# Antibody Fv variants against the ribonuclease P protein component

The target was the ribonuclease P protein component from Bacillota: MRKSLRLTKNLEFINVYKSGRRFTNPFFTMYAKKNELGYSRLGVSVSKKVGNSVVRNKIKRRIKEIFRINYDFIKDGWDIVFSVKPPAAKLDYGSIEREIITLLKRGRIYSDKKVYNFNDTVL

The starting Fv, numbered sequentially along each chain, was: VH: QVQLVQSGAEVKKPGASVKVSCKASGYTSPSDYDNWVRQAPGQGLEWMGDILLGDGSTQYDKKFQGRVTMTRDTSISTAYMELSRLRSDDTAVYYCAREIYTPDNYGGLDVWGQGTTVTVSS VL: DIQMTQSPSFLSASVGDRVTITCRASQGFSYYLAWYQQKPEKAPKRLIYATDILDSGVPSRFSGSGSGTEFTLTISSLQPEDFATYYCQQYYSTPFTFGQGTKLEIK

A model of the two together, with the target as the first chain:
């Protein structure tokens, strides 16, 4: 995933936590806030209770991959943070993907149909 | 601790419209949804649609698309469901129900209003 | 759309009996399923959400289970106050459809 599509600074995470919408399930909490960038960005926060650094980094990589693969179905202009809960350590990739997509749908930032393809509209 | 109180019963003629209100007491989060569910006499529950209280965006069951409008006024903590071009088979009890997201609540219809009876007859 | 079919539609049982109500989905989904109890002339009350999580104040004789396309509500020992109509609802994808209901009556 390109660096420009990620939240990396602590202040950026705080801004989303403070004023974003919150949706939760047993595995993740999703915070989402409108931004002014015209594209969406991903942040991932993994509690130390989830596991050691190897376990935490594996889950981070999977969430980033899911976001990258599904980007065309995610609405533009959102800062999105996933906070990972301990039960998520036991999930396989397909289960993580389902849980992430379900939260995006309930937050009104995911569509079952392709939302918008910028390249197609230029032509 | 959220409670939902709905407007009173209505009698309407075919072709008219009805607007049911649902006033919340207690805390309301911009992540909450109000859902509208109806129940015809002797029948089961039928989901009509929802509204996200944070931005007013809606989703409707296709069965009601074009006849239903869901709105809210955050200044008075009240949601509304309006159903137009009423028919006799729209006779039902209409419920609002709050979908809540907290650490101890993962969605579903947690809190229900008392229901509003709408009777459509000639 | 996901259709939900409950069985049985009617159930006659005695106080102290164990009963099971089944809800079958037309498409598989994970755990986004709730159970509601409705008494005559009252609004429904949520008993269980996320397949198996009991709401606060719901007696432990109620339990939920299931996955994929089949979900169950079990009442381990019926009490007089449990005679009501029960509905399942999927809230995985809109429209958030209900089962047709199961009326539980005193034998």
């Amino acid at each position: 995933m390109r660096k420009s599509l990620r939240l990396t600074k602590n202040l950026e995470f705080i801004n989303v936590y403070k004023s974003g919408r919150r949706f939760t399930n047993p595995f993740f909490t999703m915070y989402a806030k409108k931004n002014e960038l015209g594209y969406s960005r991903l942040g991932v926060s993994v509690s130390k209770k989830v596991g050691n650094s190897v376990v935490r980094n594996k889950i981070k990589r999977r969430i980033k991959e899911i976001f990258r693969i599904n980007y065309d179905f995610i609405k533009d202009g959102w800062d999105i943070v996933f906070s990972v809960k301990p039960p998520a350590a036991k999930l396989d990739y397909g289960s993580i993907e389902r849980e992430i997509i379900t939260l995006l749908k309930r937050g009104r930032i995911y569509s079952d149909k392709k939302v918008y393809n910028f390249n197609d509209t230029v032509l | 601790q959220v409670q939902l109180v709905q407007s009173g019963a209505e009698v309407k003629k075919p072709g008219a419209s009805v607007k049911v209100s649902c006033k919340a007491s207690g805390y309301t989060s911009p992540s909450d949804y109000d859902n509208w569910v109806r129940q015809a006499p002797g029948q089961g529950l039928e989901w009509m649609g929802d509204i996200l209280l944070g931005d007013g965006s809606t989703q409707y069951d296709k069965k009601f698309q074009g006849r239903v409008t869901m709105t809210r006024d955050t200044s008075i903590s009240t949601a509304y469901m309006e159903l137009s071009r009423l028919r006799s088979d729209d006779t039902a009890v209409y419920y609002c129900a709050r979908e809540i997201y907290t650490p101890d609540n993962y969605g579903g219809l947690d809190v229900w209003g008392q229901g509003t009876t709408v009777t459509v007859s000639s | 759309d996901i259709q939900m079919t409950q069985s049985p539609s009617f159930l006659s049982a005695s106080v102290g009996d164990r009963v099971t109500i089944t809800c079958r989905a037309s498409q598989g989904f994970s755990y986004y399923l709730a159970w509601y109890q409705q008494k005559p002339e009252k609004a429904p009350k949520r008993l269980i959400y996320a397949t198996d999580i009991l709401d606060s104040g719901v007696p432990s004789r109620f339990s939920g289970s299931g996955s994929g396309t089949e979900f169950t509500l079990t009442i381990s020992s019926l009490q007089p106050e449990d005679f009501a109509t029960y509905y399942c609802q999927q809230y995985y994808s809109t429209p958030f459809t209900f089962g047709q209901g199961t009326k539980l009556e005193i034998k």

All structures and binding outcomes below were computed rather than measured.

## 1. Heavy Q59E/light Y32K

In the starting design, the initial reference, heavy Q59 lay against target R108. Light Y32 hydrogen-bonded to target N25 and E99 and contacted T102. When the binder carried both mutations, its predicted affinity fell sharply, and neither was kept. The complex could not be modelled reliably, but lysine probably could not reproduce the tyrosine's ring packing and hydrogen bonds.

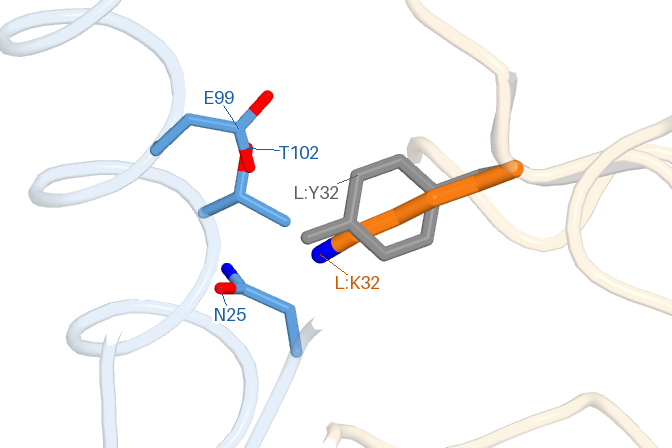
Light Y32K overlaid on the reference pose, with the old side chain gray, the new one orange, and target N25, E99 and T102 blue. Each close-up shows one of several predicted models, with close polar atoms joined by dashes; the text counts only contacts that most of the models share.

## 2. Heavy Q59W/light F96E

Heavy Q59 contacted target R108, and light F96 rested against target R106. With both mutations in place, predicted binding was far weaker than for the reference, which was retained. No dependable pose emerged. Tryptophan's bulk or the loss of aromatic packing on arginine may have been responsible.

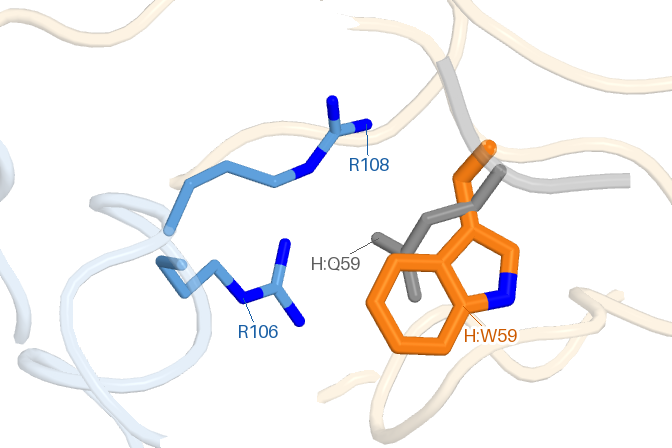
Heavy Q59W with target R106 and R108.

## 3. Heavy S57D/light Y31A

Heavy S57 hydrogen-bonded to target R108, while light Y31 covered target P26, F27 and E99 and hydrogen-bonded to the glutamate. Of the two designs, the better predicted binder was the reference, which stayed. Heavy D57 formed a salt bridge with target R108, but light A31 made no lasting contact. Losing the ring probably outweighed the new charge pair.

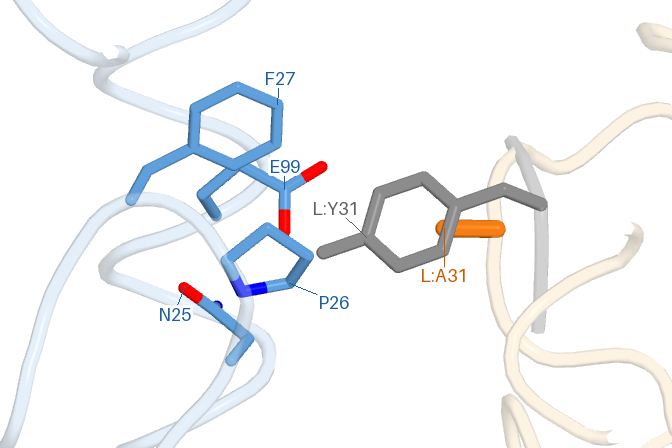
Light Y31A with target N25, P26, F27 and E99.

## 4. Heavy T102S/D110L

This variant concerned two CDR-H3 residues: T102, which grazed target R22 and T24, and D110, which had no persistent target contact. The pair helped predicted binding, and the variant became the reference. Heavy S102 made a backbone hydrogen bond to target T24, while heavy L110 remained out of contact. The loop may have settled closer to the target strand, although neither mutation was tested alone.

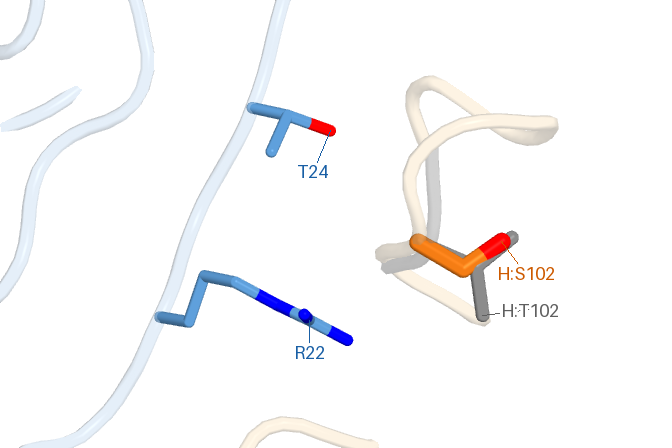
Heavy T102S with target R22 and T24.

## 5. Heavy Y33P/light D52S

Heavy Y33 contacted target R106 and R108 and hydrogen-bonded to the R106 backbone, whereas light D52 had no stable target partner. For this variant, computed affinity improved, and both mutations joined the reference. Heavy P33 only brushed target R108, and light S52 stayed unengaged.

New backbone hydrogen bonds linked heavy Y101 to target R22, and light Y91 and Y92 to target R106. Heavy D50 and E99 lost their salt bridges to target R106, and heavy S57 its hydrogen bond to target R108. Removing the bulky ring may have let the interface reseat, though the two mutations' effects were not separated.

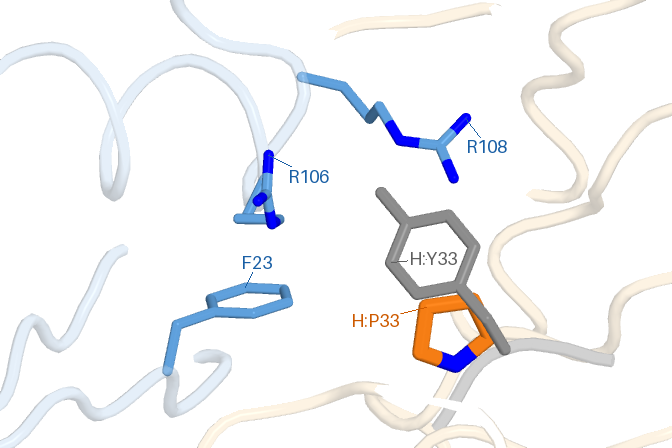
Heavy Y33P with target F23, R106 and R108.

## 6. Heavy Y101N/light Y32R

Heavy Y101 lay against target F23 and R106 and hydrogen-bonded to R22 and R106. Light Y32 engaged target N25, E99 and T102. When the binder carried these mutations, predicted affinity fell, so they were dropped.

Heavy N101 still touched target F23 and bonded to the R22 and T24 backbone. Light R32 formed a salt bridge with target E99 and a hydrogen bond with T102. However, heavy S102 and N105 lost their backbone bonds to target T24, as did light Y91 to target R106. The new polar contacts apparently could not replace the fit of the rings.

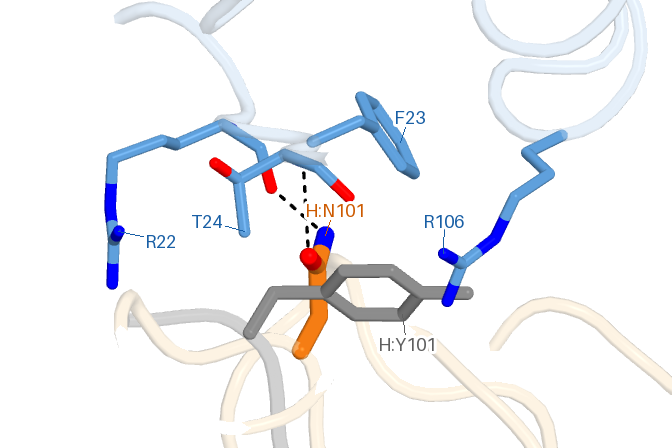
Heavy Y101N with target R22, F23, T24 and R106.

## 7. Heavy D55E/Y106T

Heavy D55 formed a salt bridge with target R21, and heavy Y106 spanned target T24, N25 and P26. With both mutations in place, modelled binding was much weaker, and the reference stood. Heavy E55 kept the bridge and reached target W78, but heavy T106 contacted only target T24, and neighbouring CDR-H3 contacts disappeared. The lost tyrosine was the likelier cause.

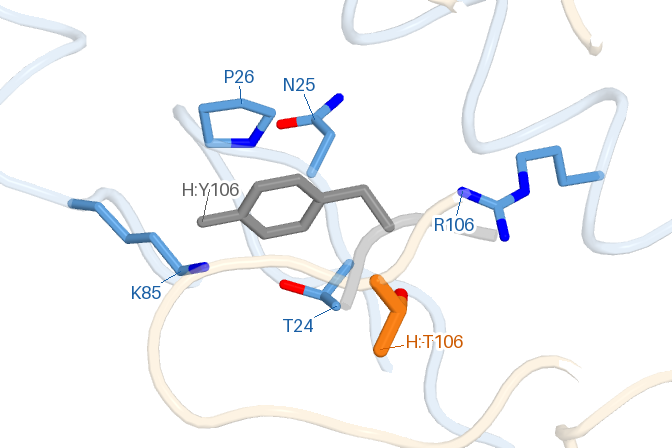
Heavy Y106T with target T24, N25 and P26.

## 8. Heavy P33Y/S102D

Heavy P33 skimmed target R108, and the heavy S102 backbone bonded to target T24. Between variant and reference, the reference remained by far the better predicted binder. Heavy Y33 contacted target R108, but heavy D102 disengaged and heavy Y101 lost its hydrogen bonds to target R22 and R106. Restoring the ring may have disturbed the seating adopted in variant 5, with aspartate possibly contributing.

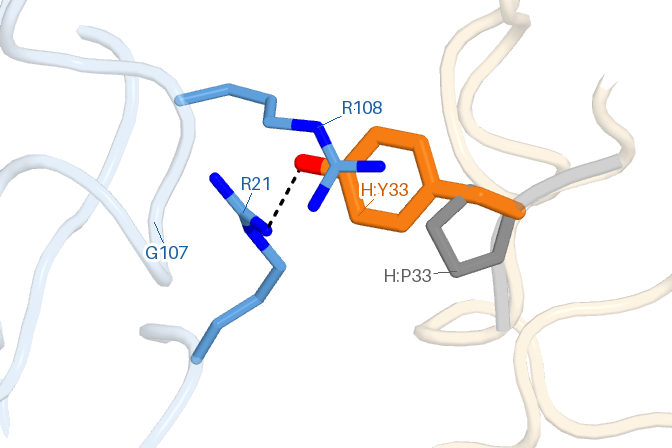
Heavy P33Y with target R21, G107 and R108, the reference binder overlaid on the variant's pose.

## 9. Heavy S57D/S102D

Here aspartates replaced heavy S57, in marginal contact with target R108, and heavy S102, bonded to target T24. They left predicted binding essentially unchanged and were not adopted. Heavy D102 kept the backbone bond, suggesting that aspartate alone did not explain variant 8. Heavy D57 gained a salt bridge to target R108, perhaps offset by losses such as the hydrogen bond from light Y32 to target E99.

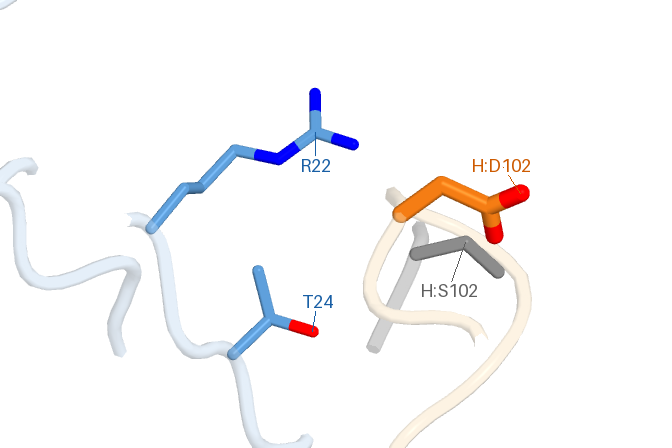
Heavy S102D with target R22 and T24.

## 10. Heavy L52V/D55P

Heavy L52 nestled against target R21, F23 and R108, and heavy D55 paired with target R21. For this variant, predicted affinity declined steeply, and the reference was kept. No trustworthy pose was obtained. Valine's shorter reach and proline's missing charge and rigid backbone were all plausible causes.

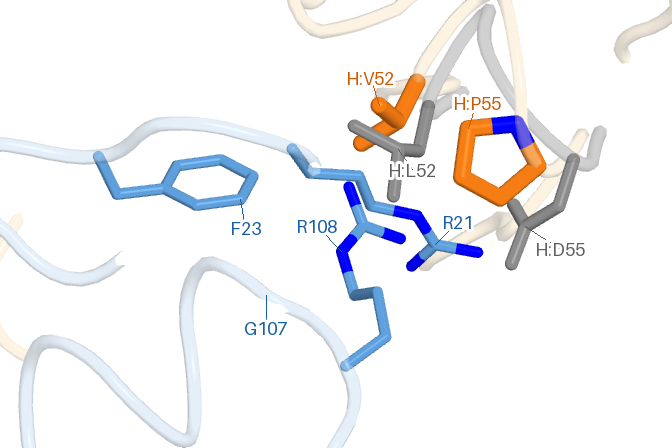
Heavy L52V/D55P overlaid on the reference pose, with target R21, F23 and R108.

## 11. Heavy T58V/light Y91H

Heavy T58 lightly touched target R108, and the light Y91 backbone bonded to target R106. Once the binder carried both mutations, its computed affinity fell, and they were discarded. Both contacts persisted, although heavy D55 no longer packed against target R21. The contacts did not clearly explain the decline.

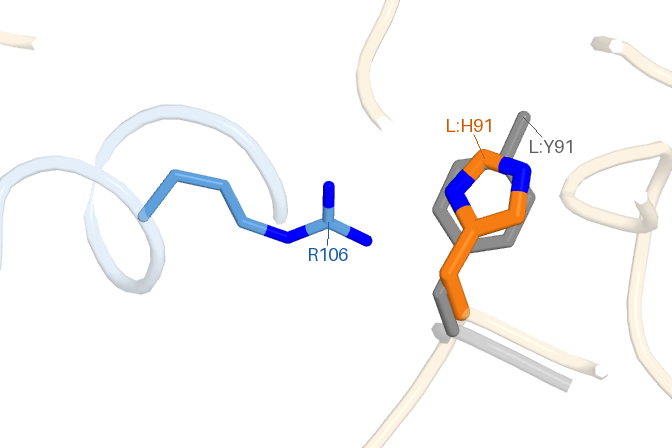
Light Y91H with target R106.

## 12. Heavy L52D/light Y91F

Heavy L52 contacted target R21, F23 and R108, while light Y91 bonded to target R106. With these mutations in place, predicted binding was far weaker, leaving the reference unchanged. The binder's placement was uncertain. Because phenylalanine can make the same backbone bond as tyrosine, suspicion fell on the charge introduced beside target F23.

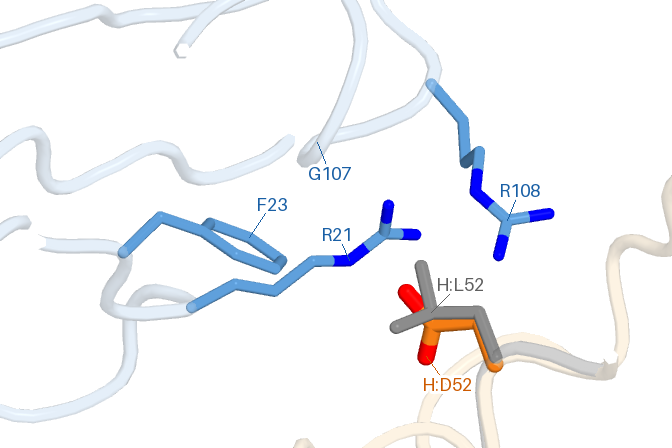
Heavy L52D overlaid on the reference pose, with target R21, F23 and R108.

## 13. Heavy S57R/light Y91E

Heavy S57 bordered target R108, and light Y91 made its backbone bond to target R106. Of the two designs, the reference was much the stronger predicted binder and was retained. The variant yielded no reliable complex. Repulsion between heavy R57 and nearby target arginines, or loss of support from the light Y91 ring, may have contributed.

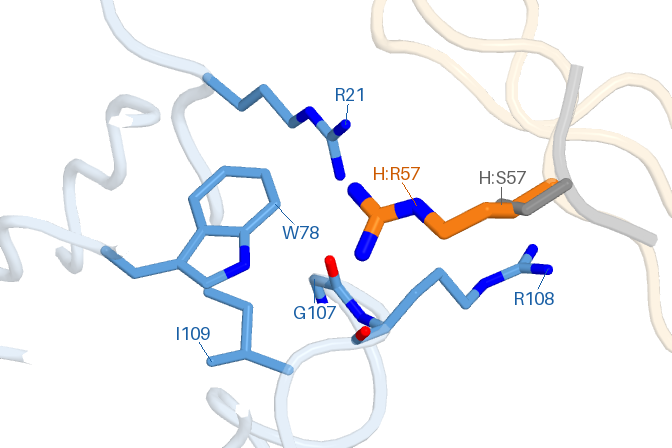
Heavy S57R overlaid on the reference pose, with target R21, W78 and R108.

## 14. Heavy Y106S/light Y92I

This variant concerned heavy Y106, lying across target T24, N25 and P26, and light Y92, which contacted target R98 and bonded through its backbone to R106. The mutations severely hurt predicted binding and were dropped. Both replacements made only glancing contacts, and heavy Y101 lost its hydrogen bonds to the target. The smaller side chains probably left the surface poorly covered.

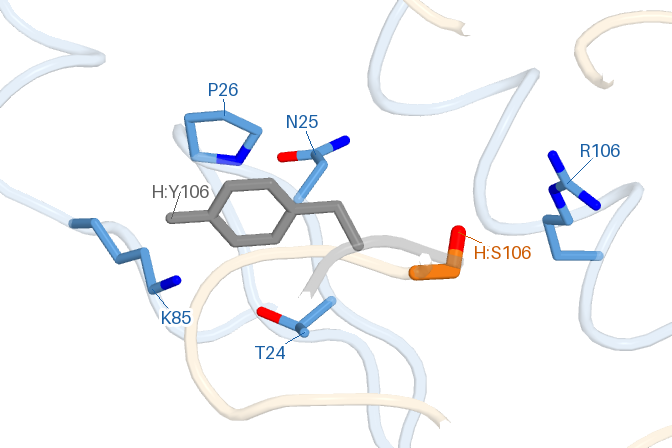
Heavy Y106S with target T24, N25, P26 and R106.

## 15. Heavy S31D/light Y32T

Heavy S31 sat against target R21 and F23, and light Y32 engaged target N25, E99 and T102. For this variant, modelled affinity declined sharply, so the reference stood. Heavy D31 added a salt bridge to target R21 and a hydrogen bond to the R22 backbone. Light T32, however, lost contact, and CDR-H3 loosened from target R22, F23 and T24. The missing tyrosine plausibly outweighed the gains.

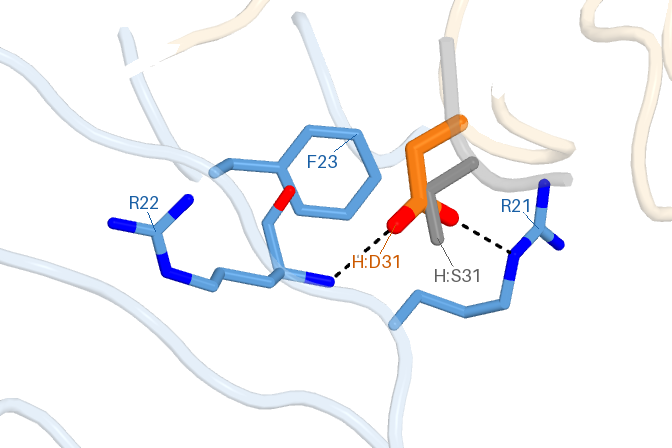
Heavy S31D with target R21, R22 and F23.

## 16. Heavy Y106L/light F96D

Heavy Y106 covered target T24, N25 and P26, and light F96 supported target R106. When the binder carried both mutations, predicted affinity fell steeply, and neither was kept. No pose could be assigned with confidence. Leucine and aspartate presumably could not supply the flat packing surfaces of the rings.

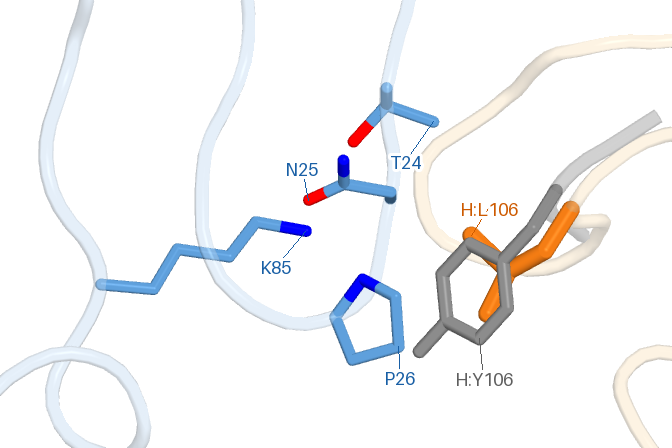
Heavy Y106L with target T24, N25, P26 and K85.

## Final design and target preferences

The best design combined heavy Y33P/T102S/D110L with light D52S. It was predicted to bind far better than the starting design, with moderate confidence in its modelled interface.

Its sequence was: VH: QVQLVQSGAEVKKPGASVKVSCKASGYTSPSDPDNWVRQAPGQGLEWMGDILLGDGSTQYDKKFQGRVTMTRDTSISTAYMELSRLRSDDTAVYYCAREIYSPDNYGGLLVWGQGTTVTVSS VL: DIQMTQSPSFLSASVGDRVTITCRASQGFSYYLAWYQQKPEKAPKRLIYATSILDSGVPSRFSGSGSGTEFTLTISSLQPEDFATYYCQQYYSTPFTFGQGTKLEIK

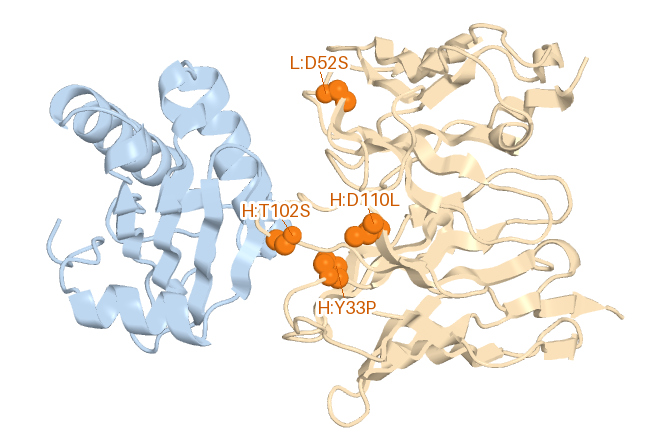
The final complex, with the target pale blue, the binder pale orange and the side chains that differ from the start as orange spheres.

The predictions favored aromatic coverage of the target: heavy Y101 over F23 and R106, heavy Y106 across T24 to P26, light Y31 and Y32 around E99, light Y92 on R98, and light F96 against R106. They also favored hydrophobic heavy L52 beside target F23, flanked by acidic heavy D55 and D50 pairing with target R21 and R108, respectively. The preferred fit had a compact proline at heavy position 33, with backbone hydrogen bonds from heavy Y101, S102 and N105 to the target strand and from light Y91 and Y92 to target R106.

Because mutations came in pairs, preferences at single positions remained inferences. The predictions argued against replacing the rings named above, charging heavy position 52, or placing arginine at heavy position 57. Added salt bridges did not rescue predicted binding when one of those tyrosines was lost.